Interviewer: The target is a VRR-NUC domain-containing protein, with this sequence: MLESEFQNKLIQELKRMFKGCIVTKLDSSHIQGIPDLLILYNDKWATLECKKSVRAKKQPNQEYYVGRMNEMSFSRFICPENKEEVLHDLQQAFCS

The starting minibinder is: RSESEIESLARSISRFVRELSRLIRKLYSKNGDDGEISDEIEEAVSKAKNIIYELFEALSEER

Backbone model:
């Protein structure tokens, strides 16, 4: 599965899980290595970096940004193999 | 210093997300002029993204 195909399916799944949420793409041309997606729901926000598999290479900048963002709110690498775990954790974060 | 700036940006994001949440609830409850509310939501999303980019810029400088 292409990373873009996974991302598009994930966006639709997020909208089903969190009705009324906003899912929008971040433009990495501003700052290389930032997460792909920003999710806004109620009074909370999260970022997700999509990978086509758990084995996909993570760039050092991506790991830094995901790590720092997860300290402030919720941020994860997400791929088909860990999607269910990450979405479960996200639901707990968004729904208290 | 940069940590204080990062915390300030994160609070700004939270404020915009709360306002966005209010607009979304308003859209769902009114059912009326969806075009105007949708424009306000798009503008709020754009502002939140700009603050997010500022936060990432601050983090890139921290490295």
């Amino acid at each position: 599965m292409l990373e873009s195909e996974f991302q598009n399916k994930l966006i639709q799944e997020l909208k089903r899980m969190f009705k009324g949420c906003i899912v929008t793409k971040l433009d990495s041309s501003h700052i290389q290595g930032i997460p792909d997606l920003l999710i806004l729901y109620n009074d909370k926000w999260a970022t997700l970096e999509c990978k086509k598999s758990v084995r996909a290479k993570k760039q050092p900048n991506q790991e830094y940004y995901v790590g720092r963002m997860n300290e402030m709110s919720f941020s994860r690498f997400i791929c088909p193999e860990n999607k269910e775990e990450v979405l479960h954790d996200l639901q707990q974060a968004f729904c208290s | 210093r940069s940590e204080s700036e990062i915390e300030s940006l994160a609070r700004s994001i939270s404020r915009f997300v709360r306002e966005l949440s209010r607009l979304i609830r308003k859209l769902y409850s009114k059912n009326g002029d969806d075009g105007e509310i949708s424009d306000e939501i798009e503008e709020a999303v754009s502002k939140a993204k700009n603050i997010i980019y500022e936060l990432f810029e601050a983090l890139s400088e921290e490295r």

Designer: Every structure and binding effect here is a computer prediction, not a measurement.

Interviewer: The first round changes the binder from L to I at position 20. What happens?

Designer: That leucine, in helix 1, rests against target L40. Predicted affinity increases, and this design becomes the parent sequence. Isoleucine only grazes target I22 and L40, but binder S21 gains a hydrogen bond to the backbone of target D43, so the benefit may come from how the helix settles.

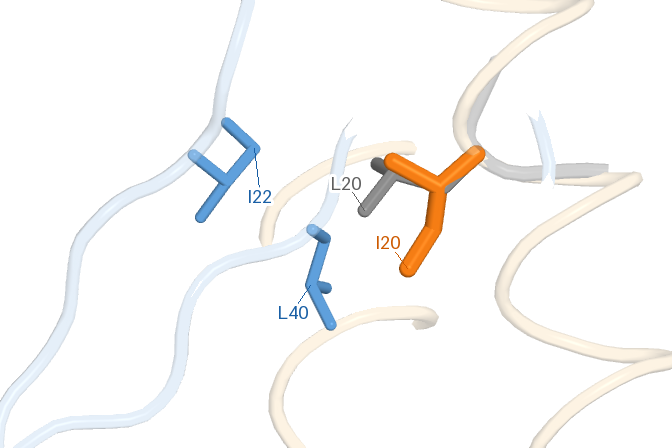
L to I at binder position 20, with the old side chain gray, the new one orange, and target I22 and L40 blue. Dashes in these pictures mark polar contacts in a single prediction; the text follows the consensus of the predictions, so the two can differ.

Interviewer: What about S to R at position 21, Y to Q at 53 and L to F at 59?

Designer: Serine hydrogen-bonds to target D43, tyrosine covers target L26, D27 and I34, and leucine meets target Y64, Y65, R68 and M72. The substitutions are predicted to destabilize the complex and are dropped. Arginine loses the D43 bonds, glutamine keeps only a bond to the D27 backbone, and phenylalanine trades Y64 and M72 for M69. Any of these losses could contribute.

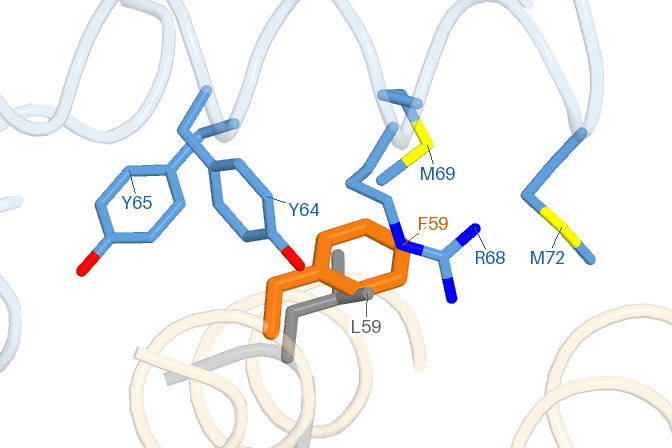
L to F at binder position 59, beside target Y65, R68, M69 and M72.

Interviewer: And K to L at position 49, L to F at 59 and S to M at 60?

Designer: All lie in helix 2. Lysine hydrogen-bonds to target T24 and the K25 backbone, while leucine and serine share target Y65. Predicted affinity decreases sharply, so the parent sequence stays. No reliable binding arrangement emerges. A leucine side chain cannot replace lysine's hydrogen bonds, which is one possible cause.

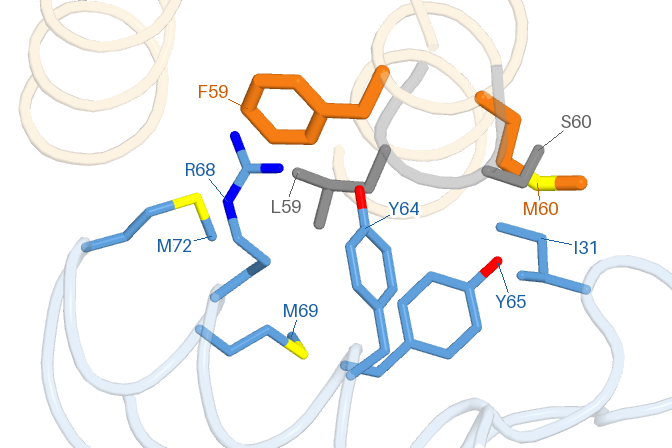
L to F at binder position 59 and S to M at 60, with target Y64, Y65, R68 and M69.

Interviewer: How do R to K at position 25 and I to T at 41 fare?

Designer: The old residues only brush target D43 and I22, respectively. The pair is predicted to destabilize the complex and is discarded. Lysine skims target N42, threonine has no lasting contact, and binder S21 loses its bond to the target backbone. Threonine may also suit the helix less well.

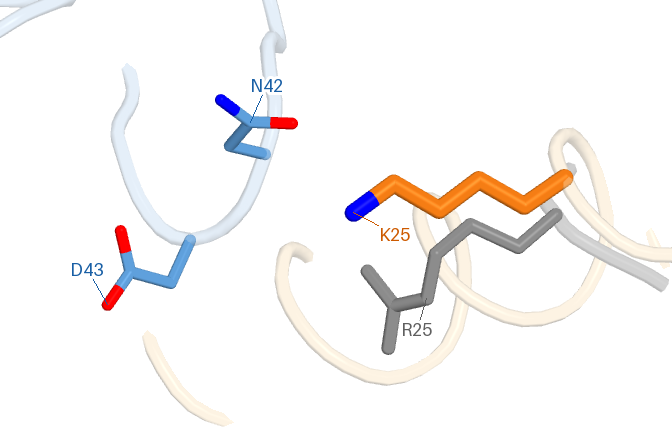
R to K at binder position 25, near target N42 and D43.

Interviewer: Next come Y to K at position 53, E to Q at 62 and R to Y at 63.

Designer: Tyrosine covers target L26, D27 and I34. Glutamate hydrogen-bonds to target Y64 and forms a salt bridge with R68, and the terminal arginine leans on Y64. Predicted affinity is about unchanged, so none is kept. Lysine retains only D27, glutamine hydrogen-bonds to Y64 and R68, and the new tyrosine spreads over target P60, N61 and Y64. Gains and losses may cancel.

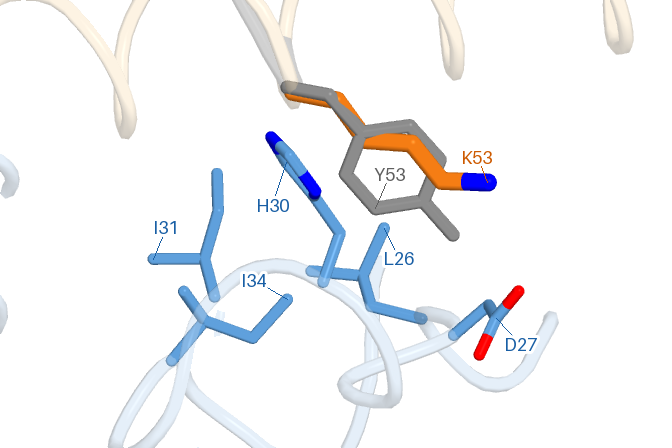
Y to K at binder position 53, with target L26, D27 and I34.

Interviewer: What follows from I to M at position 6, R to M at 18 and F to M at 56?

Designer: Isoleucine touches target M72, arginine target D43, and phenylalanine a hydrophobic target patch of I31, I34, P35, Y65 and M69. Predicted affinity holds level, and the parent sequence stands. Each methionine keeps its predecessor's partners, probably because its flexible chain adapts to the same surfaces.

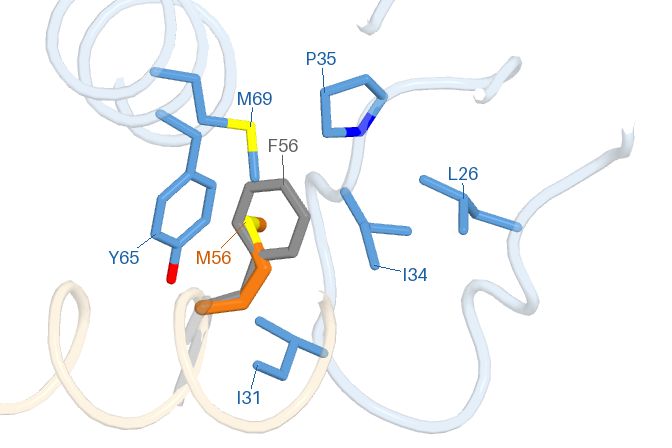
F to M at binder position 56, among target I31, I34, P35, Y65 and M69.

Interviewer: And R to K at position 18, S to A at 60 and R to Q at 63?

Designer: These contact target D43, Y65 and Y64, in that order. Together the substitutions are predicted to stabilize the complex, and all enter the parent sequence. The partners stay the same, with a lighter touch on Y65, and binder S21 settles against target D43. The contacts explain little, though alanine's preference for helices may help.

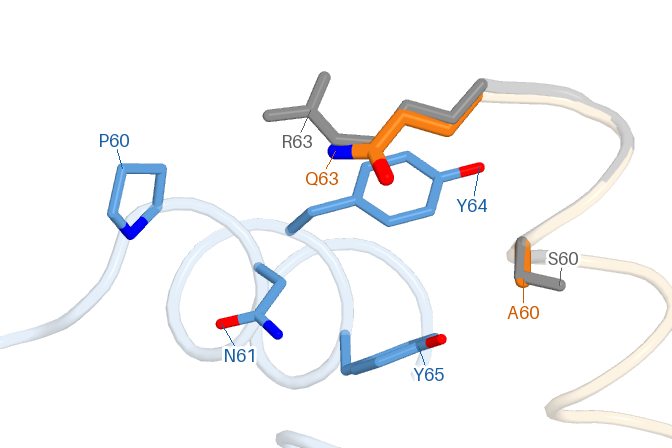
R to Q at binder position 63 and S to A at 60, near target Y64 and Y65.

Interviewer: What about V to R at position 17, Y to W at 28 and E to F at 62?

Designer: Valine sits against target D43, K44 and W45, tyrosine against target G20, and glutamate bonds to target Y64 and R68. Predicted affinity decreases, and the set is dropped. The binder shifts. Tryptophan adds target Y41 and N42, but arginine ends up grazing target E71 and M72, and the salt bridges to R68 disappear. Arginine may be too bulky for valine's site.

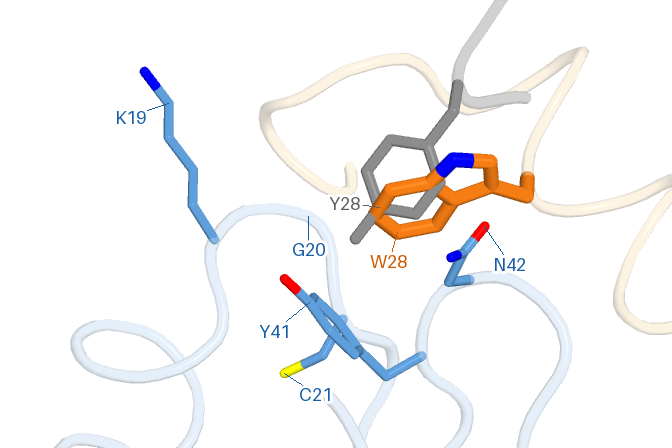
Y to W at binder position 28, with the old binder overlaid on the new pose, near target G20, Y41 and N42.

Interviewer: Then L to P at position 59 and E to R at 62?

Designer: Both old residues engage the target helix carrying Y64 and R68. This round is predicted to destabilize the complex, so the parent sequence stays. Neither new residue holds a steady contact, and binder E3 loses its salt bridge to target R68. Proline probably distorts the end of helix 2, and arginine may repel R68.

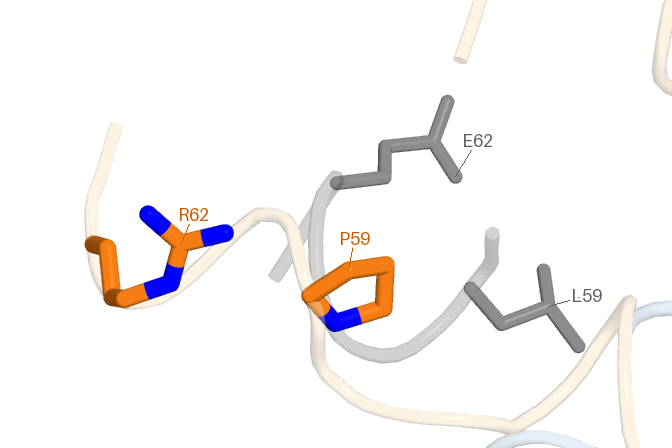
L to P at binder position 59 and E to R at 62, with the old binder overlaid on the new pose.

Interviewer: How about V to N at position 17 and E to N at 57?

Designer: Valine contacts target D43, K44 and W45, and glutamate touches target I31. There is a large decrease in predicted affinity, and neither is kept. Binder N17 hydrogen-bonds to the target K44 backbone and binder N57 still meets I31, but binder S21 loses its hold on D43. Asparagine is a poor helix former, and burying its amide may cost more than the new bond repays.

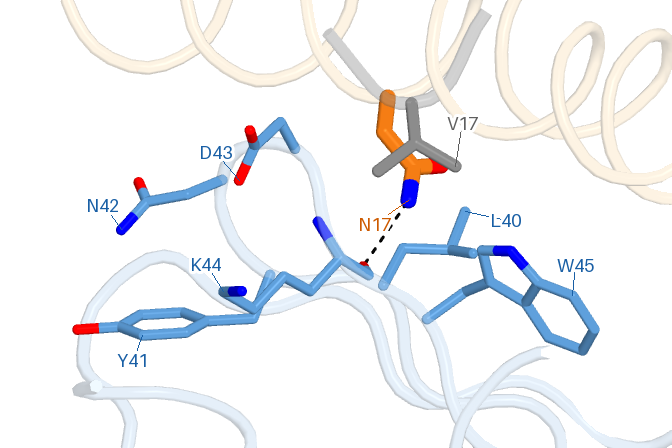
V to N at binder position 17, with target L40, D43, K44 and W45.

Interviewer: And I to V at position 13 with V to A at 17?

Designer: Both old residues touch target W45, and valine also meets D43 and K44. Predicted affinity increases, giving a new parent sequence. Binder V13 keeps W45, while alanine lies against target L40 and D43. Binder S21 loses its D43 bonds, but the backbones of binder A10 and K18 gain hydrogen bonds to target W45 and N42. Smaller side chains plausibly let helix 1 come closer.

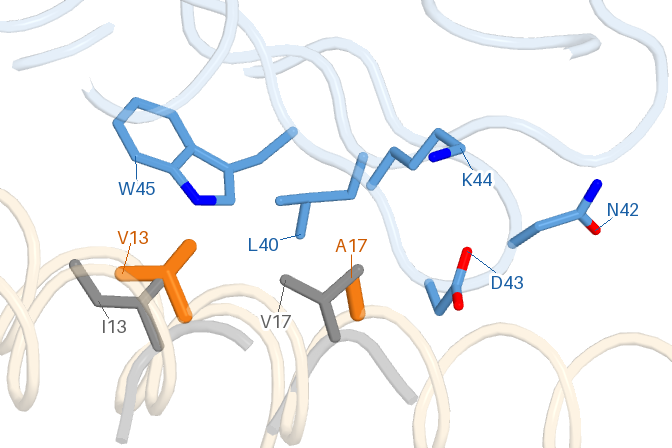
V to A at binder position 17 and I to V at 13, beside target L40, D43 and W45.

Interviewer: What do I to V at position 41 and Q to T at 63 do?

Designer: Isoleucine skims target I22, and glutamine rests on target Y64. The pair is predicted to destabilize the complex and is set aside. Both contacts survive, although binder Y53 and F56 lose target I31. The local contacts offer no clear explanation.

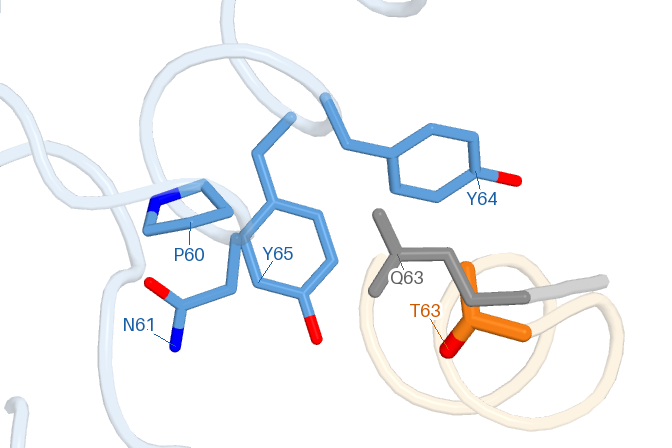
Q to T at binder position 63, near target P60, N61 and Y64.

Interviewer: Next are A to S at position 17, F to L at 56 and E to K at 62.

Designer: Alanine touches target L40 and D43, phenylalanine fills the patch around target I34, and glutamate bonds to target Y64 and R68. Predicted affinity increases, and all three join the parent sequence. Serine adds hydrogen bonds to the target backbone at Y41, N42 and K44. Leucine keeps target I34, Y65 and M69, while lysine gives up the salt bridge. A small hydroxyl seems to suit that tight site, but no substitution can be credited alone.

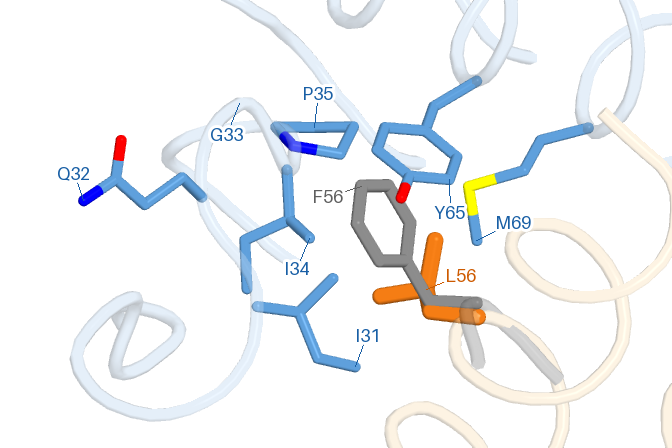
F to L at binder position 56, among target I34, P35, Y65 and M69.

Interviewer: And S to A at position 17, K to H at 18 and Q to N at 63?

Designer: Serine makes those backbone bonds, lysine contacts target N42 and D43, and glutamine meets target Y64. Predicted affinity hardly moves, so the parent sequence stays. Serine's hydrogen bonds vanish while the other contacts persist, which suggests that small size matters more at position 17 than the hydroxyl.

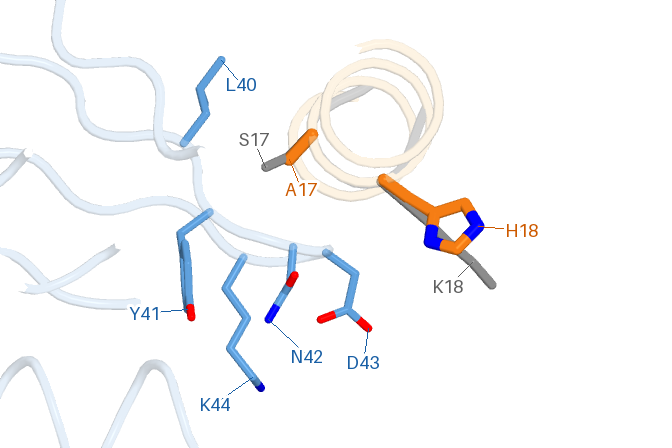
S to A at binder position 17 and K to H at 18, with target L40, Y41, N42, D43 and K44.

Interviewer: What about V to T at position 45 alone?

Designer: This helix 2 valine lies against target I22. The substitution is predicted neither to stabilize nor to destabilize the complex appreciably, and is not kept. Threonine touches I22 more lightly, and its similar shape probably suffices.

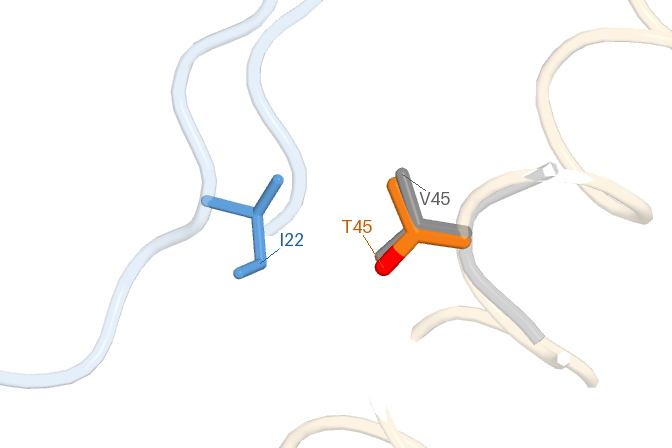
V to T at binder position 45, beside target I22.

Interviewer: Then L to W at position 56 and A to L at 60?

Designer: Leucine contacts target I34, Y65 and M69, and alanine shares Y65. Predicted affinity decreases, so both are dropped. Tryptophan reaches further, adding target I31, G33 and P35 and a bond to the Q32 backbone, and the new leucine keeps Y65. However, binder L59 loses target M72 and its bond to Y64. The added bulk may displace the end of the helix.

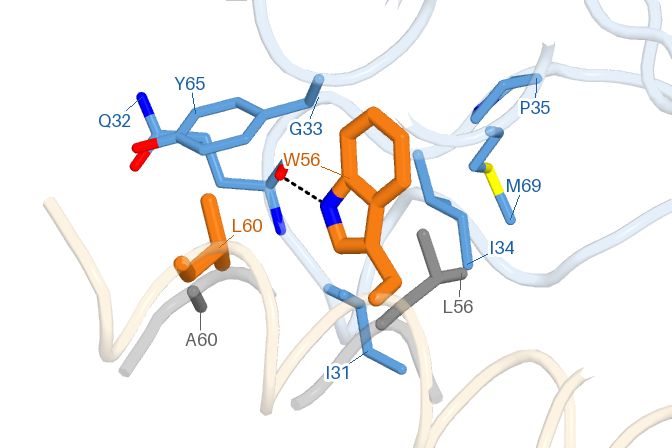
L to W at binder position 56 and A to L at 60, with target I31, Q32, I34, Y65 and M69.

Interviewer: How does S to D at position 14 fare?

Designer: Serine makes glancing contact with target D43 and W45. Predicted affinity stays about the same, and serine is retained. Aspartate hydrogen-bonds to W45, but placing its charge near D43 may offset the gain.

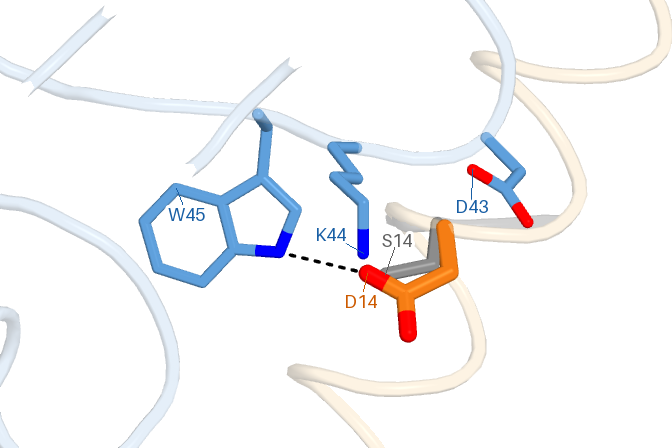
S to D at binder position 14, near target D43, K44 and W45.

Interviewer: And I to K at position 24?

Designer: Isoleucine rests on target G20 and I22. There is no real change in predicted affinity, and the parent sequence stands. Lysine leaves I22 and hydrogen-bonds to the target backbone at G20 and C21, apparently an even trade.

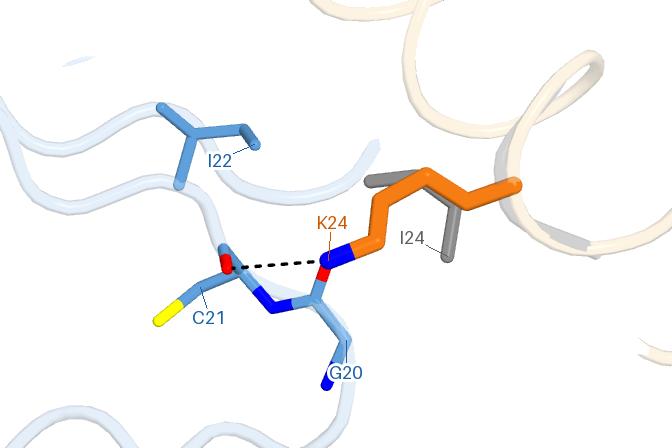
I to K at binder position 24, with target G20, C21 and I22.

Interviewer: What about E to R at position 57?

Designer: Glutamate touches target I31. Predicted affinity is essentially unchanged, so the substitution is not kept. Arginine touches I31 too, suggesting that charge matters little here.

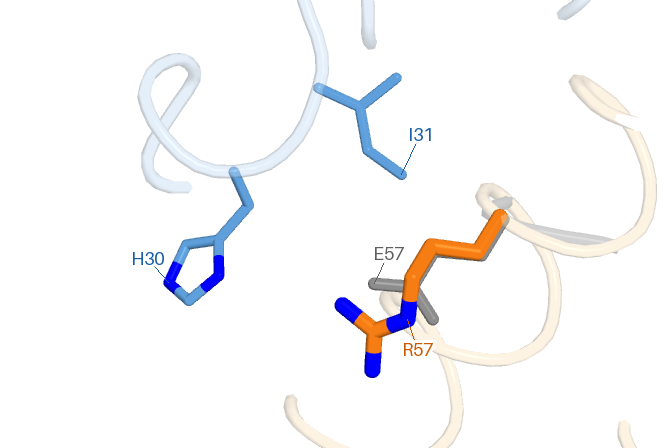
E to R at binder position 57, beside target H30 and I31.

Interviewer: Which design is best overall?

Designer: The parent sequence from round 13, whose predicted affinity is far above the starting design's. It carries the new binder residues V13, S17, K18, I20, L56, A60, K62 and Q63: RSESEIESLARSVSRFSKEISRLIRKLYSKNGDDGEISDEIEEAVSKAKNIIYELLEALAEKQ

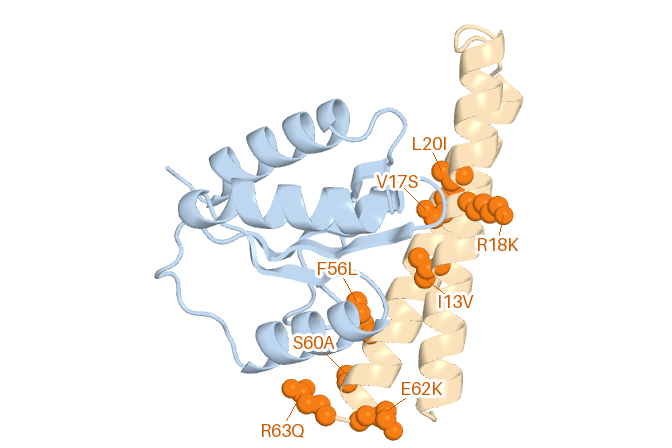
The whole final complex, with the target pale blue, the binder pale orange, and side chains that differ from the start as orange spheres.

Interviewer: So what does this target want from a binder?

Designer: The predictions favor a helix 1 that lies close against target L40 through W45. That means a small residue, alanine or serine, at binder position 17, a modest hydrophobic one at 13 against target W45, and isoleucine at 20 near target I22.

On helix 2, they favor keeping binder K49 for hydrogen bonds to target T24 and K25, and binder I52 and Y53 over target L26. Medium-sized hydrophobic residues at binder positions 55, 56 and 59 cover target I34, Y65, M69 and M72, with a small residue at 60. Binder positions 14, 24, 45 and 57 tolerate the polar substitutions tried, and the salt bridge from 62 appears dispensable.

The predictions disfavor designs with arginine or asparagine at binder position 17, leucine at 49, proline or phenylalanine at 59, or extra bulk at 56 and 60, though each appears only alongside other substitutions. A close fit of both helices seems to count for more than added contacts.